Target, cystatin-B from Sphaeramia orbicularis: MAKLPEKHGGSDSVNPGGYGPTEEATEGFNILCFQLKPRAQAITNEIFEDFRAISYRAQVVAGKNFIFKVHVGEENYIHIKVYCALPCYGGGVVVVDVQQNKKKTDPIEPF

Starting antibody Fv (each chain numbered sequentially, with H: for heavy, L: for light and no prefix for target residues): VH: QITLKESGPTLVKPTQTLTLTCTFSGFSLSTDGGAVSWIRQPPGKALEWLALILPDGKTFNNPSLKSRLTVTKDTSKNQVVLTMTNMDPVDTATYYCARLNTQSSLDYWGQGTLVTVSS VL: DIQMTQSPSSLSTSVGDRVTITCRASQGLYFGVAWYQQKPGKAPKLLIYEASKLQSGVASRFSGSGSGTDFTFTISSLQPEDVATYFCQQGDLIELTFGQGTKLEIK

Modelled complex:
């Protein structure tokens, strides 16, 4: 049976997609993202010259979902979706998906 | 404007069950709006995390108190309820509810309610 | 779990002085720490998040720095209204843990 569309009241979520605001990626998140470089290269079949997290948006779920904007060389950026299993800081970290060919100014959109 | 407020009894006898309600406004339990956490502070002592309830209703309790704590929500009322069984005088503390945001910080706190456990 | 060790436990200094409080985590943190101010009889107030980001509406004399296991909270020029207890908090794990606090007084 197909899922029926859910209707929301007029005062529902201000952030469609359920992610928080864009935040600057700090040193800890840069370290995390750098550890994920091989997985992102495997998913995309690319070799990235650089791999520096610039910013992120996050969801509060059972664990934590992130979407990171990552600089990968010259004017080239990617967005990587990462799931940190509960407990994410002692548990598994999974690269869920990657969007390529992004610009520095492209907003982080849920995928 | 985001606010949280704790309500419930201020005096409880040993062995009784404590029930506290957190009523909040200005945000909802949502993956982009954050979660609600319970924290307590015995007089003159450090803060102790008690529990967290996520937007989907999943809960996490402090392991040292695990079997004593239950957290539930009523999304239609913007309320979260903490139940703590078998109260003891060492549980005398100010109890707070607070919002845990997407940056893992407690950015809004209720003013707290002092619960005294004595005969 | 992640243990948070804060130092000093208390500090007495003069208006206008620079104040430094440190917090050490038992393991490296990705989110860094949050810093809270708590005045007697009041709830804690968030000042700094993710080690170094200033919460909206908080005075610029408050700052934070550090990464990994070692974090520092600074008041650049102590004001009379800054008398309070200060706590660090890690949010890397869902089981939140707090430093034991630093009581700041003016001599």

All structures and outcomes here were predicted by a model, and none was tested experimentally.

## Step 1: L:K53N

L:K53, in CDR-L2, formed a salt bridge with target E23 and lay against E24, hydrogen-bonding to its backbone. With asparagine there, the model rated binding far less likely, and the starting design remained the running best. No reliable pose emerged, but a shorter, neutral side chain could not keep the salt bridge, which probably mattered on this acidic patch.

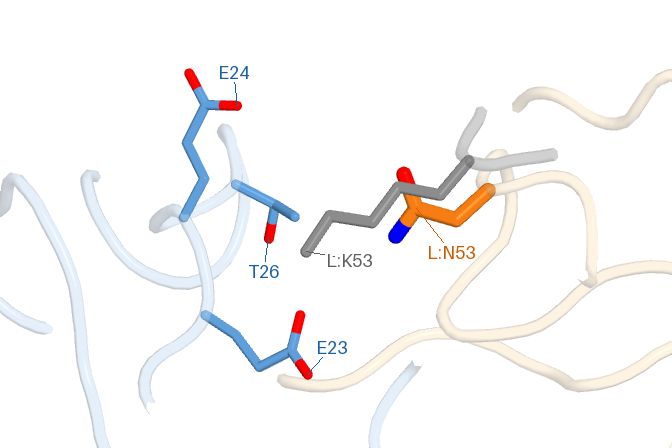
L:K53N near target E23 and E24, with the old side chain gray, the new one orange and target residues blue. The close-ups each come from a single predicted structure, whose polar contacts are dashed; some don't hold up in repeat predictions, and the text doesn't count them.

## Step 2: H:L54Q

H:L54, in CDR-H2, rested on the target loop residues V61 and A62. The swap to glutamine lowered the predicted likelihood of binding and was dropped. The model could not place this variant with confidence. A polar amide was presumably a poorer partner than leucine for two nonpolar side chains.

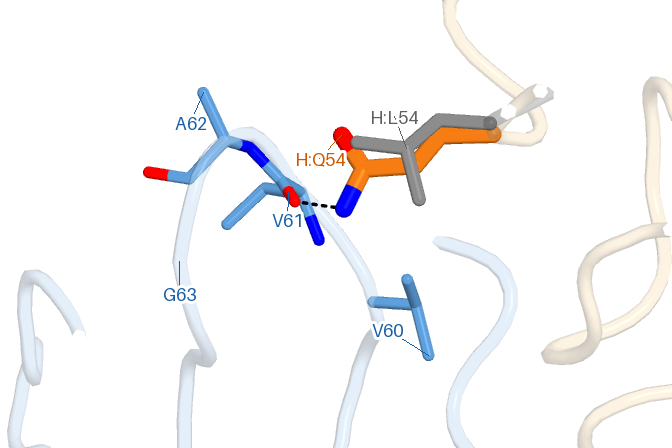
H:L54Q beside target V60, V61 and A62.

## Step 3: H:Q103F

Phenylalanine replaced H:Q103, a CDR-H3 residue that lay against E23. By the model, the variant was far less likely to bind than the running best, which stood. Its pose was uncertain. A rigid, nonpolar ring may have fitted badly beside a carboxylate that needed water or polar partners.

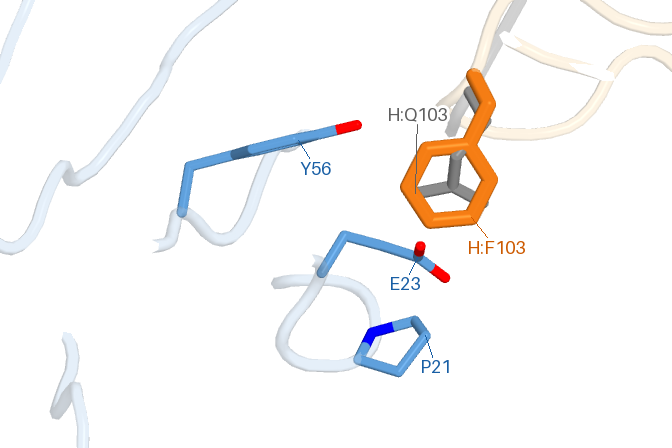
H:Q103F laid onto the earlier design's pose, near target P21, E23 and Y56.

## Step 4: H:S104M

H:S104, also in CDR-H3, hydrogen-bonded to K64 on a target strand. Methionine made binding much less likely in the prediction and was not kept. There were no dependable new contacts to inspect. The swap probably took a polar partner from the lysine and crowded it with a longer, greasy chain.

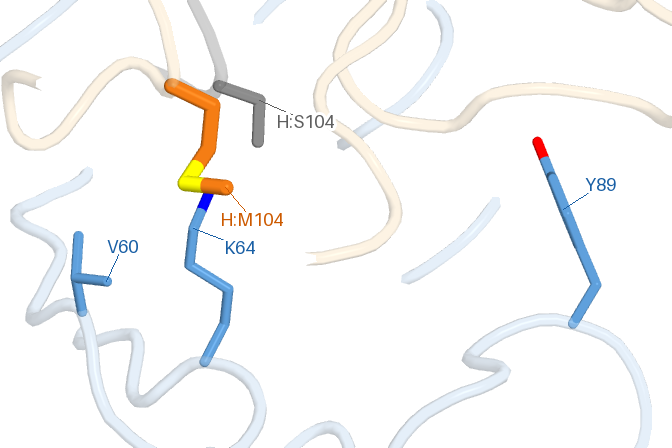
H:S104M with target V60, K64 and Y89.

## Step 5: H:Q103Y

H:Q103, still touching E23 in the running best, was changed to tyrosine. The modelled chance of binding fell sharply, so glutamine stayed. No convincing pose was found. Tyrosine's hydroxyl did not rescue the ring, suggesting that aromatic bulk or shape was the difficulty.

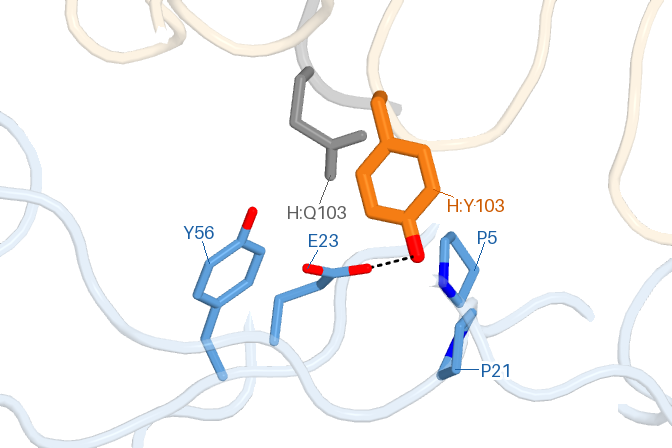
H:Q103Y near target P21, E23 and Y56.

## Step 6: H:T31G + H:N101I

H:T31, in CDR-H1, hydrogen-bonded to the G18 backbone, touched Q59 and shared a backbone-to-backbone hydrogen bond with V60. H:N101, in CDR-H3, only grazed V60 and K64. Together the swaps left the design far less likely to bind, by the model, and both were discarded. The pose was unresolved. Glycine may have loosened CDR-H1, or isoleucine may have disturbed CDR-H3, but the effects could not be separated.

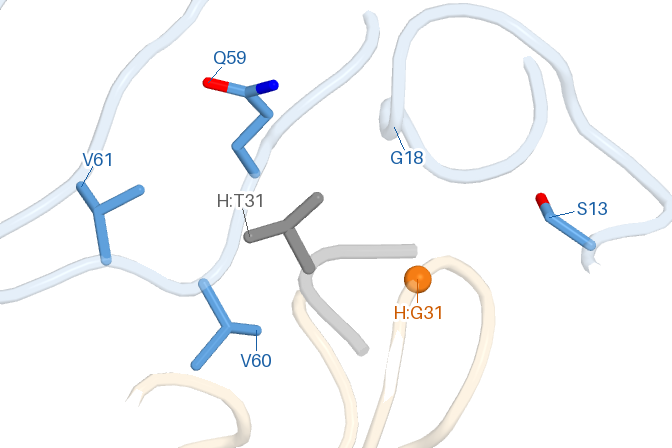
H:T31G laid onto the earlier design's pose, near target G18, Q59 and V60.

## Step 7: L:I94V

L:I94, in CDR-L3, sat against L86 in a target loop. Shortening it to valine left the predicted likelihood of binding about the same, and the running best kept isoleucine. Valine still reached L86, so the extra carbon appeared to add little.

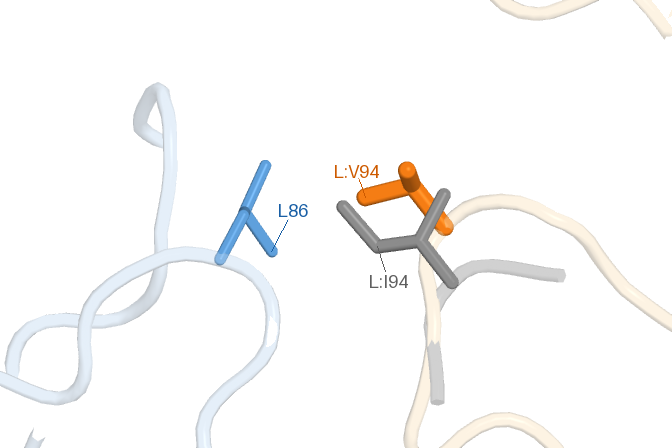
L:I94V beside target L86.

## Step 8: H:P55A + H:S104N

H:P55, in CDR-H2, brushed V60, while H:S104 hydrogen-bonded to K64. The model found the double variant about as likely to bind as the running best, and it was not carried forward.

H:A55 made no steady contact, and H:N104 preserved the bond to K64. The pose shifted: the H:T102 backbone gained a hydrogen bond to K64, while H:T31 lost G18, Q59 and V60. Gains and losses may have balanced, with asparagine filling serine's polar role.

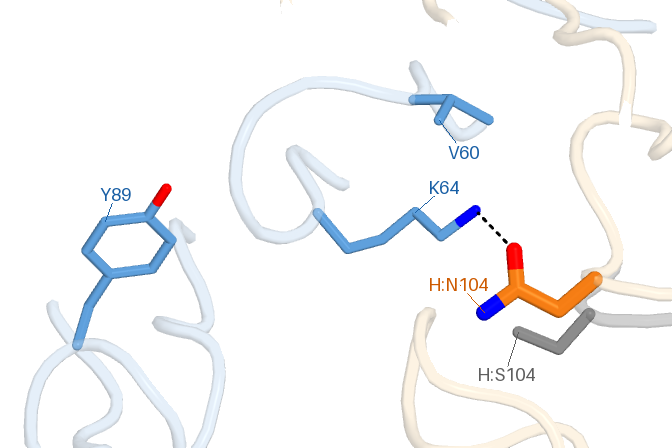
H:S104N with target V60, K64 and Y89.

## Step 9: H:Q103R + H:S104D

These neighbouring swaps replaced H:Q103, which touched E23, and H:S104, which hydrogen-bonded to K64. The design was more likely to bind, by the model, and became the running best.

H:R103 lay against P21 and E23 and formed a salt bridge with E23, while H:D104 formed another with K64. Elsewhere, L:Y30 traded its packing against F29 for a backbone hydrogen bond to it, and L:E50 came against F29. Matching two target charges probably explained the gain, though this step alone could not divide the credit.

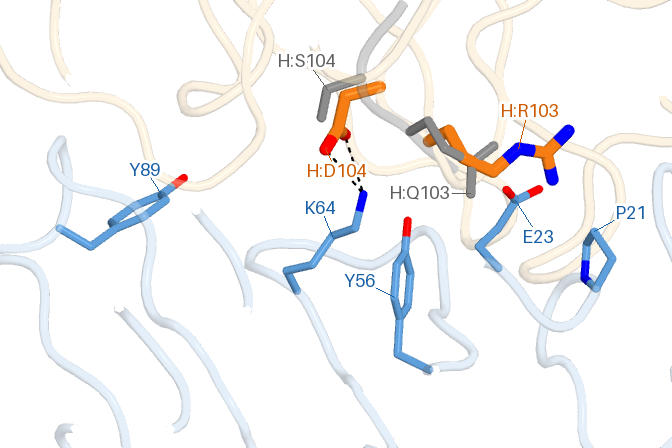
H:Q103R + H:S104D with target P21, E23 and K64.

## Step 10: H:R103Y

Tyrosine took the place of H:R103, which touched P21 and paired with the charge of E23. Binding became far less likely in the model, and arginine was retained. As with the earlier aromatics here, no trustworthy pose emerged. Losing the salt bridge probably compounded a poor fit for the ring.

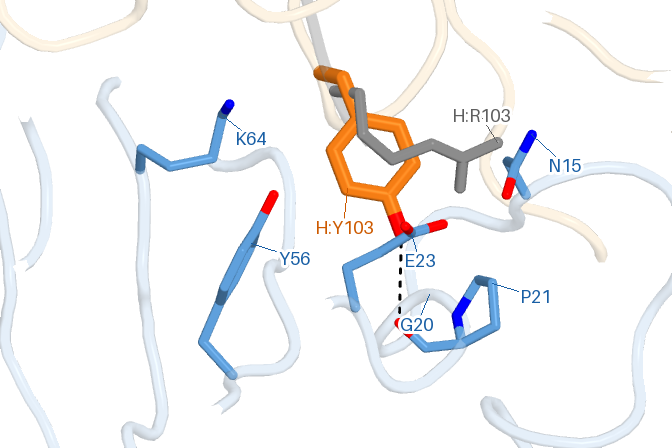
H:R103Y near target P21, E23 and Y56.

## Step 11: L:L93W

L:L93, in CDR-L3, contacted the target loop residue P87. Tryptophan raised the predicted likelihood of binding and joined H:R103 and H:D104 in the running best. L:W93 kept the P87 contact, and L:F31 gained one with L86. Proline often stacks well on aromatic rings, so the broad indole may have given this loop a better surface to rest on.

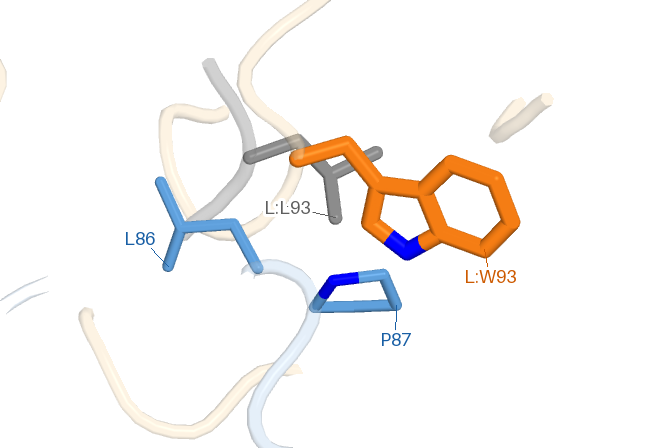
L:L93W beside target L86 and P87.

## Step 12: H:N101D + L:E50D

H:N101 had only glancing contact with V60 and K64. L:E50, in CDR-L2, touched F29 and Y56 and hydrogen-bonded to Y56, while sitting near the like charge of E23. The model judged the pair far less likely to bind, and neither swap was kept.

Without a reliable pose, the cause stayed open. The shorter L:D50 may have fallen short of Y56 while keeping the repulsive charge, or H:D101 may have put a charge where it was poorly accommodated.

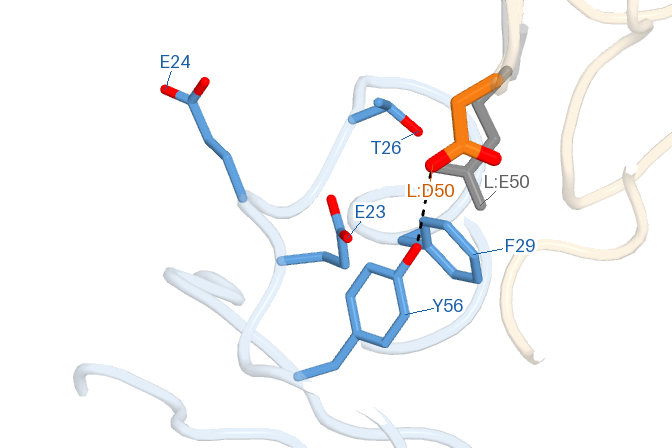
L:E50D near target E23, F29 and Y56.

## Step 13: H:T102S

H:T102, in CDR-H3, nestled against G20, A58 and V60, with its backbone hydrogen-bonded to K64. Serine cut the computed likelihood of binding steeply, leaving the running best unchanged.

H:S102 kept only the backbone bond. The pose moved, H:T31 lost G18, Q59 and V60, and H:F60 picked up A62. Threonine's methyl group seemed to fill a small nonpolar recess and help seat the heavy chain.

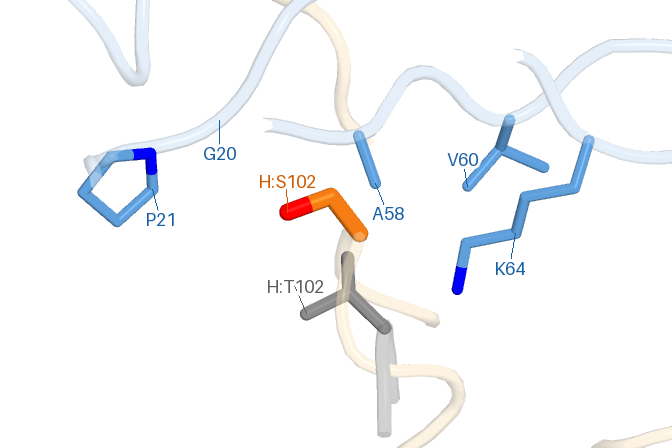
H:T102S among target G20, A58, V60 and K64.

## Step 14: H:G34M

H:G34, in CDR-H1, scarcely reached V60. With methionine, the design was less likely to bind, by the model, so glycine stayed. H:M34 touched D12 and H:F60 met A62, but H:T31 came away from G18, Q59 and V60. The added bulk may have displaced the loop. That was at most a partial explanation, since step 8 lost the same contacts at no net cost.

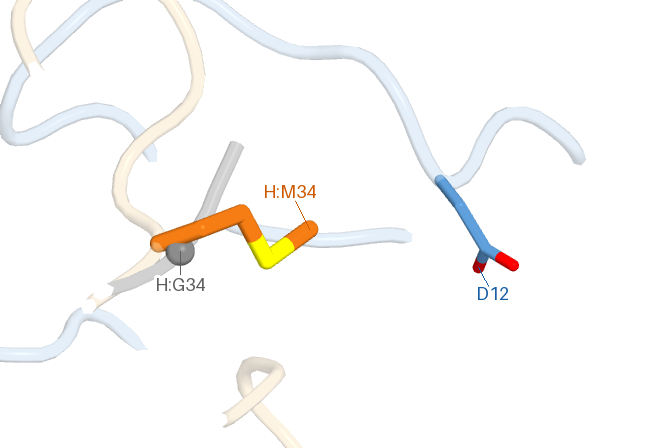
H:G34M near target D12, with the old binder laid onto the new pose.

## Step 15: H:R103V

H:R103, resting on P21 and salt-bridged to E23, was swapped for valine. The prediction put binding as far less likely, and the swap was dropped. H:V103 touched E23 and Y56 in a shifted pose, where H:P55 met G17 and H:T31 lost G18, Q59 and V60. A short, branched, nonpolar residue apparently could not replace arginine's reach and charge.

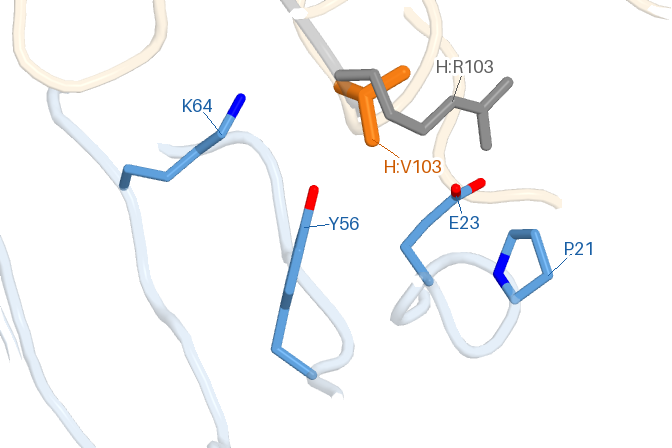
H:R103V with target P21, E23 and Y56.

## Step 16: H:R103Q

This swap returned H:R103, the partner of P21 and E23, to the original glutamine while keeping H:D104 and L:W93. The model rated the variant less likely to bind, and arginine remained.

H:Q103 touched E23 but lacked the salt bridge and the P21 contact. L:Y30 lost its backbone bond to F29 and its contacts with C88 and Y89, while H:F60 gained L86. The reversal showed that arginine contributed in its own right, probably through its charge.

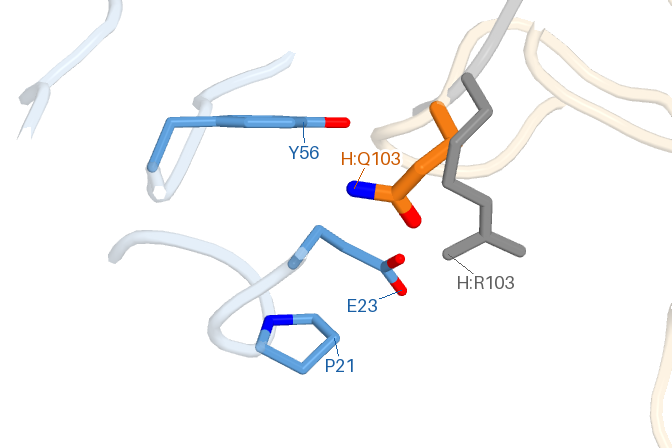
H:R103Q with target P21, E23 and Y56.

## The final design

The overall best came from step 11 and carried H:Q103R + H:S104D + L:L93W. By the model, it was far more likely to bind than the start, although its interface was predicted with only moderate confidence.

Final sequence: VH: QITLKESGPTLVKPTQTLTLTCTFSGFSLSTDGGAVSWIRQPPGKALEWLALILPDGKTFNNPSLKSRLTVTKDTSKNQVVLTMTNMDPVDTATYYCARLNTRDSLDYWGQGTLVTVSS VL: DIQMTQSPSSLSTSVGDRVTITCRASQGLYFGVAWYQQKPGKAPKLLIYEASKLQSGVASRFSGSGSGTDFTFTISSLQPEDVATYFCQQGDWIELTFGQGTKLEIK

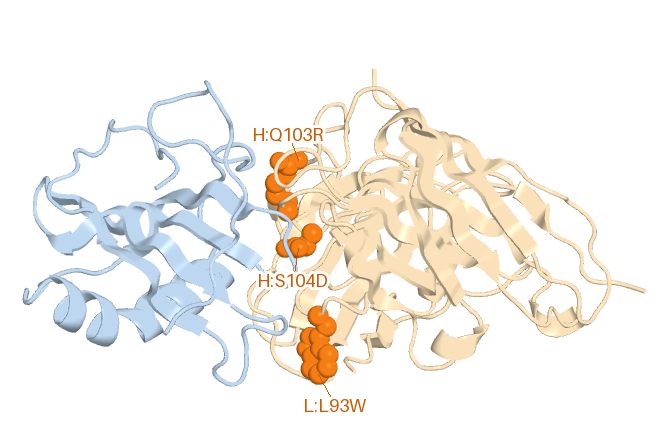
The final complex, with the target pale blue, the binder pale orange and the side chains changed from the start as orange spheres.

## What the target wanted

The predictions favored matched charges: long, positive side chains at H:103 and L:53 for E23, and a small polar partner for K64 at H:104. The best design had aspartate there, though that swap was never tried alone.

They also favored close nonpolar fits, with threonine at H:102 against G20, A58 and V60, leucine at H:54 against A62, and tryptophan at L:93 against P87. Isoleucine and valine served about equally at L:94. Further contacts came from H:T31 and H:D32 around G18, from L:Y49 and L:E50 at E23 and Y56, and from the rings of L:Y30 and L:F31 around F29 and C88, though no swap tested any of these individually.

The predictions argued against aromatics or valine at H:103, methionine at H:104 or H:34, glutamine at H:54, asparagine at L:53, and even the loss of a single methyl group at H:102.